# Designing a minibinder for a DUF985 domain-containing protein

Target, a DUF985 domain-containing protein: MNTKAKHYIEKLQLKLHPEGGWFREVYRADETISSDHLPKRYGSARCFSTSIYFLLEGVQFSSFHKLKSDEQWHFYDGSPVIIYSINETGILETIKLGNNLADGEMFQTVIKRNTWFAAEIADKNSFALIGCTVAPGFEFDDFELAKRNELLKLYPKFKHIISKLTKT

Starting binder: DDDDDDSGLSDAAWMRLFVKLVDELERAGLAKALEDAIRANPDGHDQFTRRLKAHVRELRRAGEPDAFPIFEAFVRAFIADLNAQ

Computed backbone of the complex, before any changes:
């Protein structure tokens, strides 16, 4: 266990995430938008925004999933994070989130709604601490976890990365 | 086939249940012991996730409030096993 990762988990009171890694919601807006004033894909009210800390260590990864909302990722510390997304035209894209701009790493990025994406850390001997913000605010009803076999049927040419970053 | 209905909870409902189960561990005083056991082992989080997977179907079927005793027993056994390593 990386000592700095242990420090962050303890001091930020991070909890086990159901799909891997550690997280804690640190902000949830107290005002809501009723479903009548949201896009129809939302079945109920949503708050304005939510934010979490998210931490991955070693071989932990964020499995392929998609959200009904855009999600902003912000790099805070550690290894670069590699985000893999499959866009609406079926093209695999990658983004490196990190602080080494000379290597093409970005401090922050936005993952557009309805995009299959996954993430892992570049250095498996390290960790990454990131912030994730969702607007409209996150509800688990907005989250769809990829099923490996179904995603493979849709995108067989990405078999390697889908097999690597899904859970059975 | 029909008695194997693990669709008692949707994936969203399962994730909401898991968050509540972790909150109940805090109230039961087990959250720190679990955290310490996971941190003491290089692959502790992966071990937790992998072994929990064997219980997910049972926990999803049980739902609230019956899922917590099952989860607590799993967590206590997991802590004991890791601390013995």

All structures and binding outcomes here are computational predictions, and none has been measured.

## 1. Asp11→Ser

What happens when Asp11, in the binder's first helix, becomes serine?

Prediction: Computed binding stays about the same. Asp11 forms a salt bridge with target Lys147, while serine finds no lasting partner, so that charge pair appears dispensable. The starting design remains the current lead.

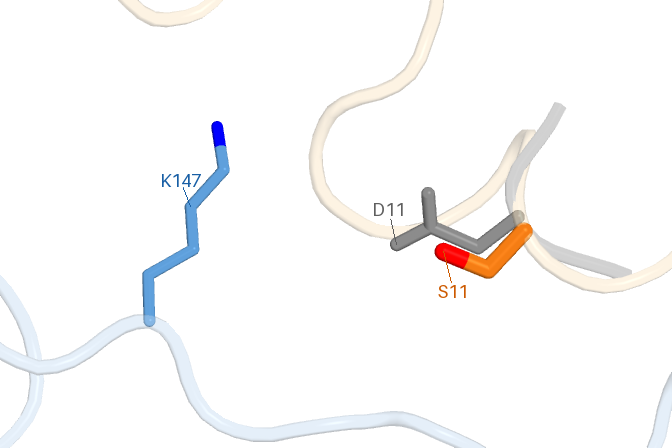
Asp11→Ser beside target Lys147, with the old side chain gray, the new one orange and the target blue. Only one of the repeated predictions is pictured each time, with dashes for its possible hydrogen bonds; the description keeps to bonds found in a majority of the models.

## 2. Glu26→Ala

How does the binder fare with Glu26→Ala, further along helix 1?

Prediction: The modelled interaction is essentially unchanged. Alanine gives up the salt bridge to target Lys15. Binder Asp23 also pairs with that lysine, which may explain the tolerance. The mutation is not kept.

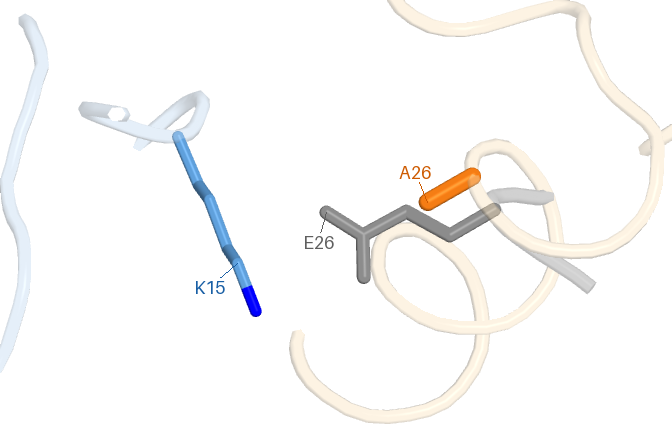
Glu26→Ala with target Lys15.

## 3. Phe18→Arg

What does arginine do in place of Phe18 in helix 1?

Prediction: The variant is expected to be a far weaker binder. Phe18 rests against target Leu16 and Pro18, and with arginine no reliable bound arrangement emerges. A charged group probably suits this nonpolar patch poorly. Phe18 stays.

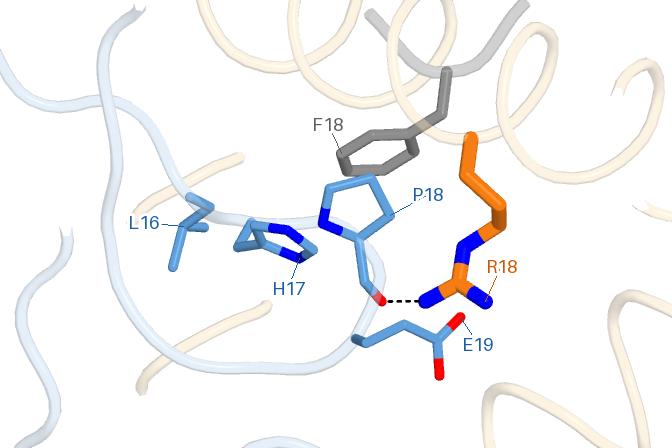
Phe18→Arg near target Leu16, His17, Pro18 and Glu19.

## 4. His45→Gly + Phe48→Tyr

What follows from these two mutations in helix 3?

Prediction: Computed binding goes down. His45 lies against target Leu16, Gly20, Gly21 and Trp22 and hydrogen-bonds to the Gly21 backbone, whereas glycine only grazes target Gln60. Tyr48 keeps its predecessor's contact with target Leu16, but binder Phe18 loses its own. Removing the histidine ring is a plausible cause, though the pair cannot be separated. Neither is kept.

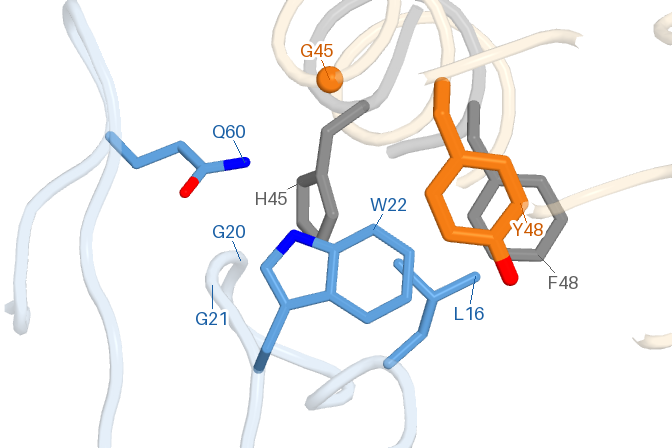
His45→Gly + Phe48→Tyr with target Leu16, Gly20, Gly21, Trp22 and Gln60.

## 5. Arg16→Trp + Lys53→Tyr

How do aromatic rings fare at these positions in helices 1 and 3?

Prediction: This variant is predicted to bind worse. Trp16 still touches target Phe140 but lacks arginine's salt bridge to target Asp141. Tyr53 trades lysine's hydrogen bond to the target Thr168 backbone for one to target Glu19, and leans on Lys167 and Thr168. The lost positive charges may outweigh these new contacts. The current lead stands.

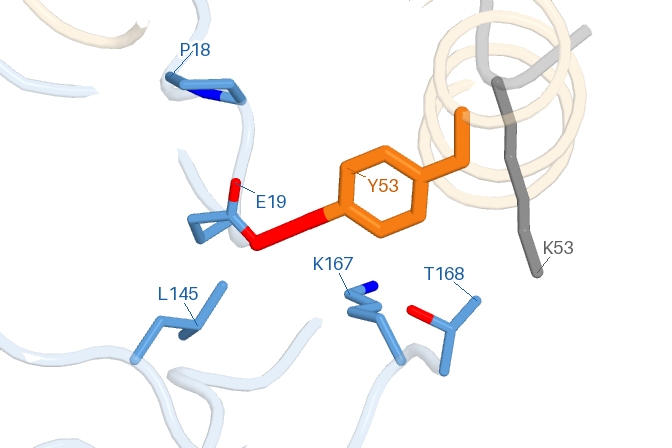
Lys53→Tyr among target Pro18, Glu19, Leu145, Lys167 and Thr168.

## 6. Arg16→Ser + Phe48→Trp

What if binder position 16 shrinks while position 48 grows?

Prediction: The modelled interaction gets weaker. Ser16 stays against target Phe140 without the bridge to Asp141. Trp48 still meets target Leu16, but binder Phe18 no longer does. Both Arg16 replacements lose the same charge pair, which suggests it is useful, although each comes with a second mutation. The variant is set aside.

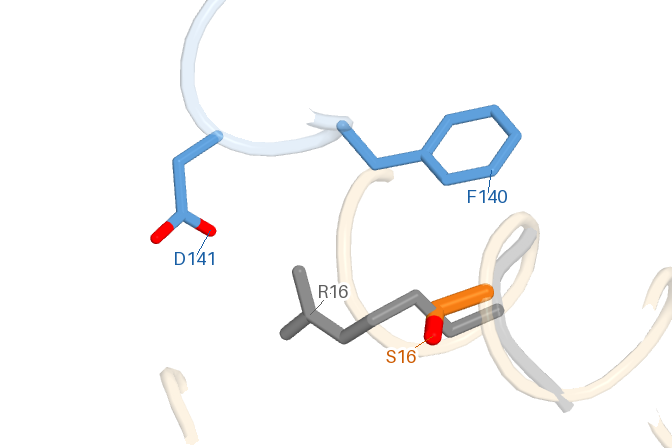
Arg16→Ser with target Phe140 and Asp141.

## 7. Ala12→Arg + Phe18→Tyr

What comes of two more polar side chains in helix 1?

Prediction: The variant is inferior by the score. Where Ala12 simply touches target Phe140, arginine also reaches Asp141 and hydrogen-bonds to the backbone of Phe140, Asp141 and Phe143. Tyr18 keeps target Pro18 but swaps nonpolar contact with Leu16 for a backbone hydrogen bond. Binder Met15 also loses target Phe143. Extra hydrogen bonds may not repay lost hydrophobic contact, and both mutations are dropped.

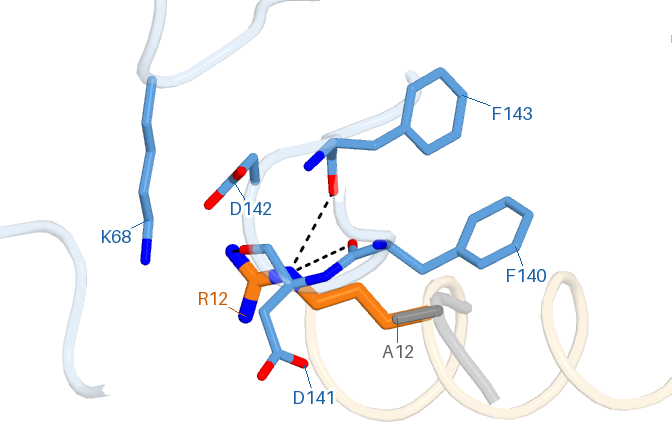
Ala12→Arg near target Lys68, Phe140, Asp141, Asp142 and Phe143.

## 8. Val19→Ser

What is the effect of serine at Val19 in helix 1?

Prediction: A weaker binder is expected. Valine sits against target Phe140, while the smaller, polar serine makes no stable contact. Binder Phe18 also slips off target Leu16, so valine may both cover the target's ring and help seat its neighbour. Val19 is retained.

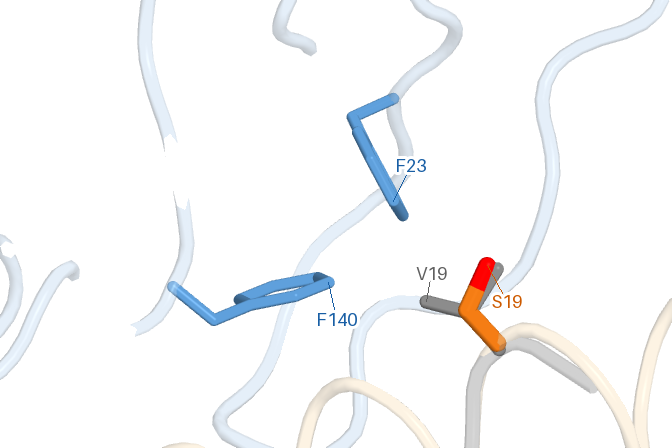
Val19→Ser with target Phe23 and Phe140.

## 9. Phe18→Ile

How does a branched hydrophobic residue compare with the binder's Phe18?

Prediction: Computed binding goes down. Isoleucine touches target Pro18 but misses Leu16. Being nonpolar is apparently not enough, and the ring's shape may be what lets it span both residues. The current lead is unchanged.

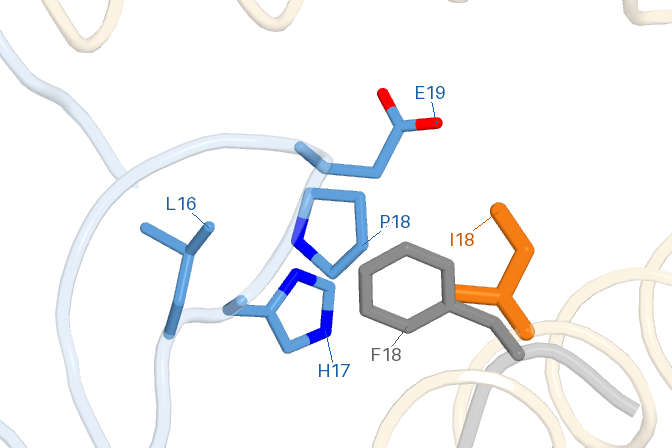
Phe18→Ile near target Leu16, His17, Pro18 and Glu19.

## 10. Glu26→Met + Phe48→Leu

What do these aliphatic replacements in helices 1 and 3 do?

Prediction: The pair is predicted to bind worse. Met26 lies along target Lys15 without a salt bridge, and Leu48 only brushes target Leu16. Binder Ile38 loses Leu16 too, and binder His45 loses target Gly20. Since alanine is tolerated at position 26, Leu48 is the likelier cause, though it is not tested alone. Neither is carried forward.

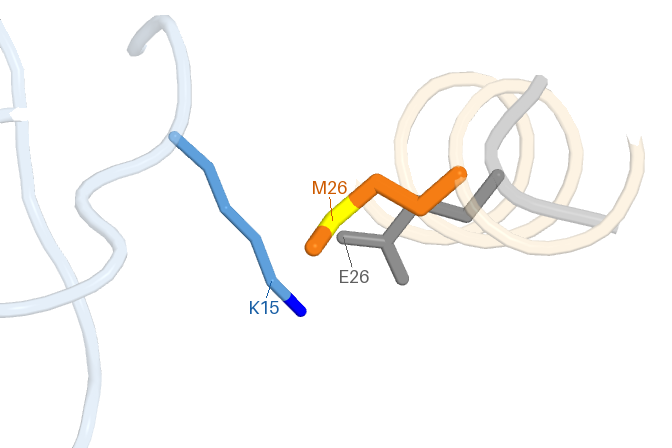
Glu26→Met with target Lys15.

## 11. Thr49→Arg

What happens when Thr49 in helix 3 becomes arginine?

Prediction: The modelled interaction gets stronger. Threonine hardly reaches target Lys167, whereas arginine lies along it and hydrogen-bonds to the backbone of the terminal Thr168. Binder Asp5 and Ser10 also gain contacts with target Lys147 and Leu145, respectively, although Asp5 nears the like-charged target Glu150. Arginine's reach probably helps it engage the target's tail. This variant becomes the current lead.

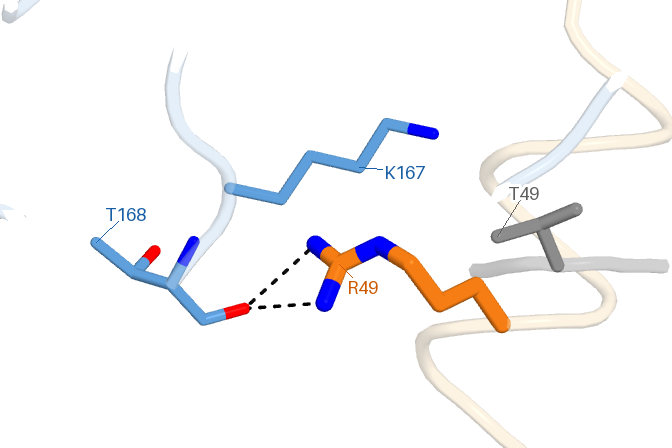
Thr49→Arg with target Lys167 and Thr168.

## 12. Glu35→Ala

How does the current lead respond to alanine at Glu35 in helix 2?

Prediction: It is expected to be a stronger binder. Glu35 touches target Ile9 and Trp22 but holds its negative charge close to target Glu10. Alanine keeps the Trp22 contact without that charge, and binder Asp5 is no longer near target Glu150. Relief of repulsion plausibly outweighs losing Ile9. Ala35 joins Arg49 in the current lead.

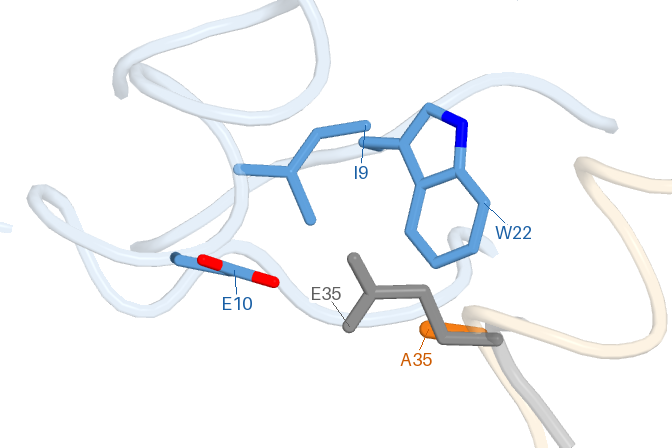
Glu35→Ala with target Ile9, Glu10 and Trp22.

## 13. Arg39→Lys

What does exchanging one positive residue for another do in helix 2?

Prediction: Computed binding goes down sharply. In the current lead, Arg39 touches target Met1, Lys6, Ile9 and Trp22, hydrogen-bonds to the Asn2 backbone and forms a salt bridge with Glu57. Lysine retains only Met1 and Trp22. Binder Met15 and Phe18 also lose target Pro18 and Leu16, respectively. Arginine's broad guanidinium group seems to matter beyond its charge, and it stays.

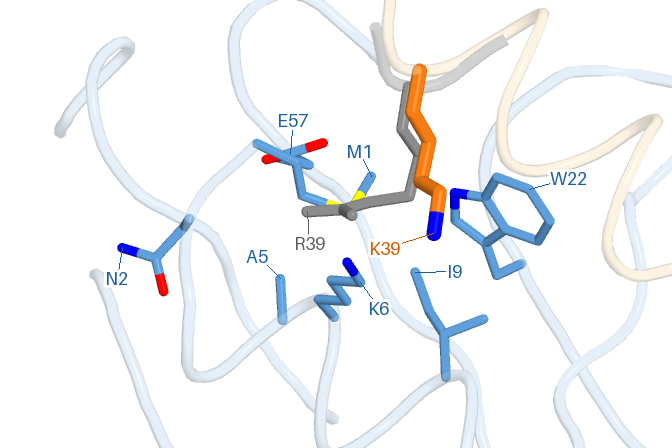
Arg39→Lys among target Met1, Asn2, Ala5, Lys6, Ile9, Trp22 and Glu57.

## 14. His55→Phe

What changes with phenylalanine at His55 in helix 3?

Prediction: The variant is about level by the score. Neither residue has a lasting target contact. Binder Phe18 and His45 pick up target His17, while His45 lets go of Leu16 and Gly21, shifts that may offset each other. The mutation is not adopted.

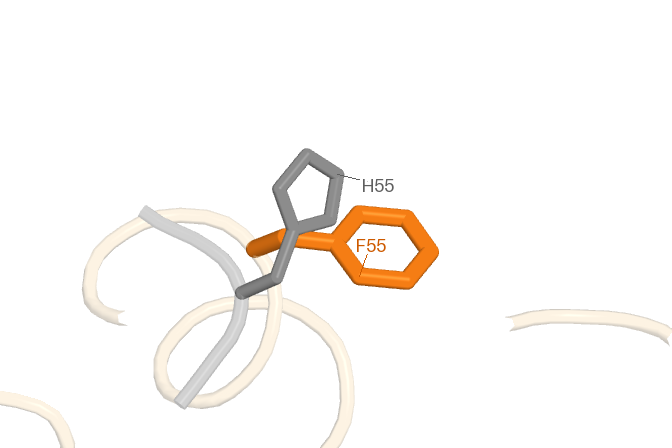
His55→Phe, with no target residue close enough to be drawn.

## 15. Phe18→Met

How does flexible methionine fare at binder position 18?

Prediction: This variant is predicted to bind much worse. Like isoleucine, methionine keeps target Pro18 and loses Leu16. Binder Val22 also parts from target Lys15, and binder Leu34 from Leu16. The rigid phenyl ring may organize this whole patch, and the current lead keeps it.

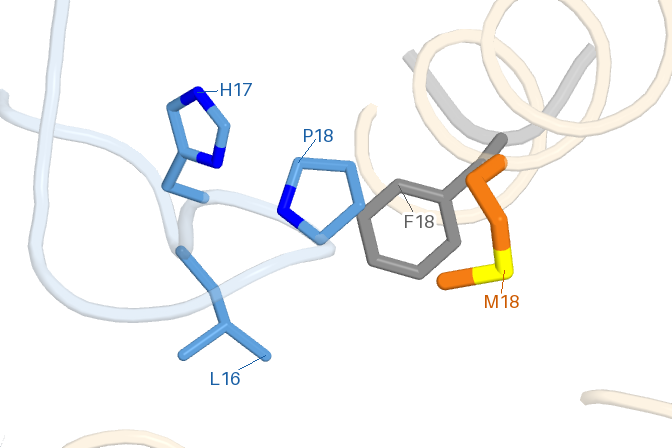
Phe18→Met with target Leu16, His17 and Pro18.

## 16. Phe71→Leu + Ala73→Pro

What results from these two mutations in helix 4?

Prediction: The variant is superior by the score. Neither position steadily contacts the target, before or after. Elsewhere, binder Asp11 gains a hydrogen bond to the target Leu145 backbone, binder Trp14 gains one to target Glu19, and binder Phe18 reaches target His17. Binder His45 loses target Gly21, and binder Phe48 loses target Leu16. An indirect adjustment of the fold is possible, but the contacts do not show the cause or which mutation matters. Both enter the current lead.

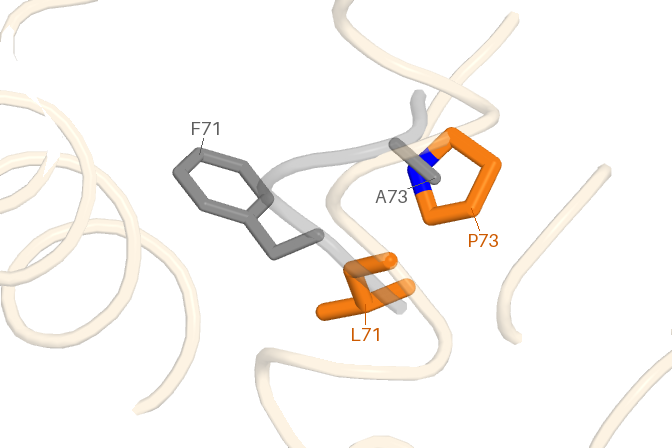
Phe71→Leu + Ala73→Pro, with no target residue near enough to be drawn.

## 17. Glu26→Asp + Ala77→Glu

What happens with a shorter acid in helix 1 and a new one in helix 4?

Prediction: Computed binding holds roughly steady. Asp26 only skims target Lys15, losing the salt bridge, and position 77 has no lasting target contact in either form. As with Glu26→Ala, the bridge looks optional. The current lead stays as it is.

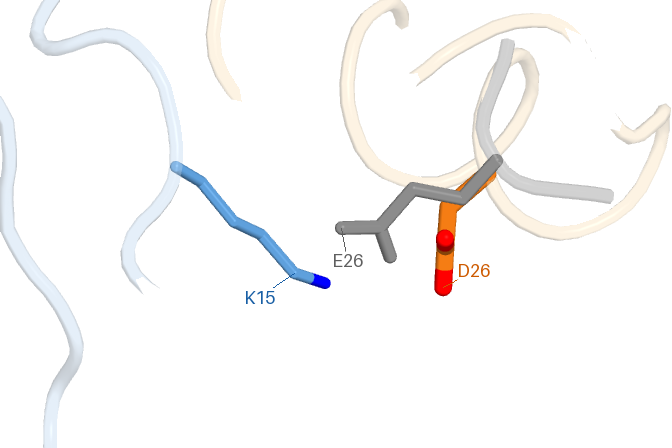
Glu26→Asp with target Lys15.

## 18. Met15→Leu + Arg39→Lys

How do these conservative mutations in helices 1 and 2 behave together?

Prediction: The modelled interaction gets weaker. Leu15 preserves methionine's contacts with target Pro18, Phe140 and Phe143, while Lys39 again keeps only target Met1 and Trp22. Binder Trp14 loses its bond to target Glu19, and binder His45 gains one to the target Gly20 backbone. Given its earlier result alone, Lys39 is the likelier cause. Neither is kept.

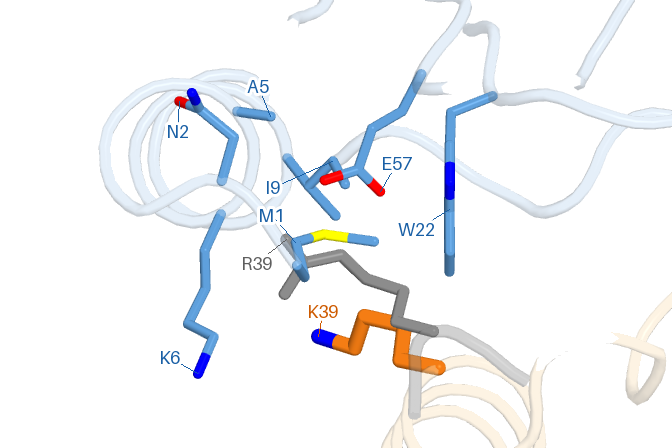
Arg39→Lys among target Met1, Asn2, Ala5, Lys6, Ile9, Trp22 and Glu57.

## The final design

The best design overall is variant 16, carrying Glu35→Ala + Thr49→Arg + Phe71→Leu + Ala73→Pro. It is predicted to bind far better than the starting binder, with a confidently modelled interface.

Final binder: DDDDDDSGLSDAAWMRLFVKLVDELERAGLAKALADAIRANPDGHDQFRRRLKAHVRELRRAGEPDAFPILEPFVRAFIADLNAQ

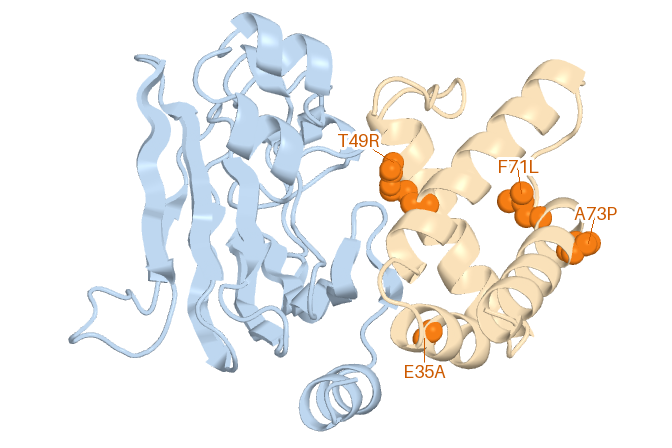
The whole final complex, with the target pale blue, the binder pale orange and side chains that differ from the start as orange spheres.

## What this target wants from a binder

The predictions favor a hydrophobic face on helix 1. Binder Phe18 covers target Leu16, His17 and Pro18, and every replacement tried fares worse, with tyrosine tested only in a pair. Binder Ala12, Met15 and Val19 gather around target Phe140, and position 19 appears to need a nonpolar side chain.

Around this face, the predictions favor arginine at binder position 39, reaching the target's N-terminus and Glu57, and at 49, reaching its C-terminal tail. Small, neutral alanine suits position 35 beside target Trp22. Paired mutations give more tentative support for keeping binder Arg16 opposite target Asp141, along with binder His45 and Phe48. Leu71 and Pro73 are favored together, for reasons that remain unclear.

The salt bridges made by binder Asp11 and Glu26 appear optional. The things to avoid, by these predictions, are losing the nonpolar contact of binder position 18 with target Leu16, placing an acid at binder position 35 near target Glu10, and treating lysine as equivalent to Arg39.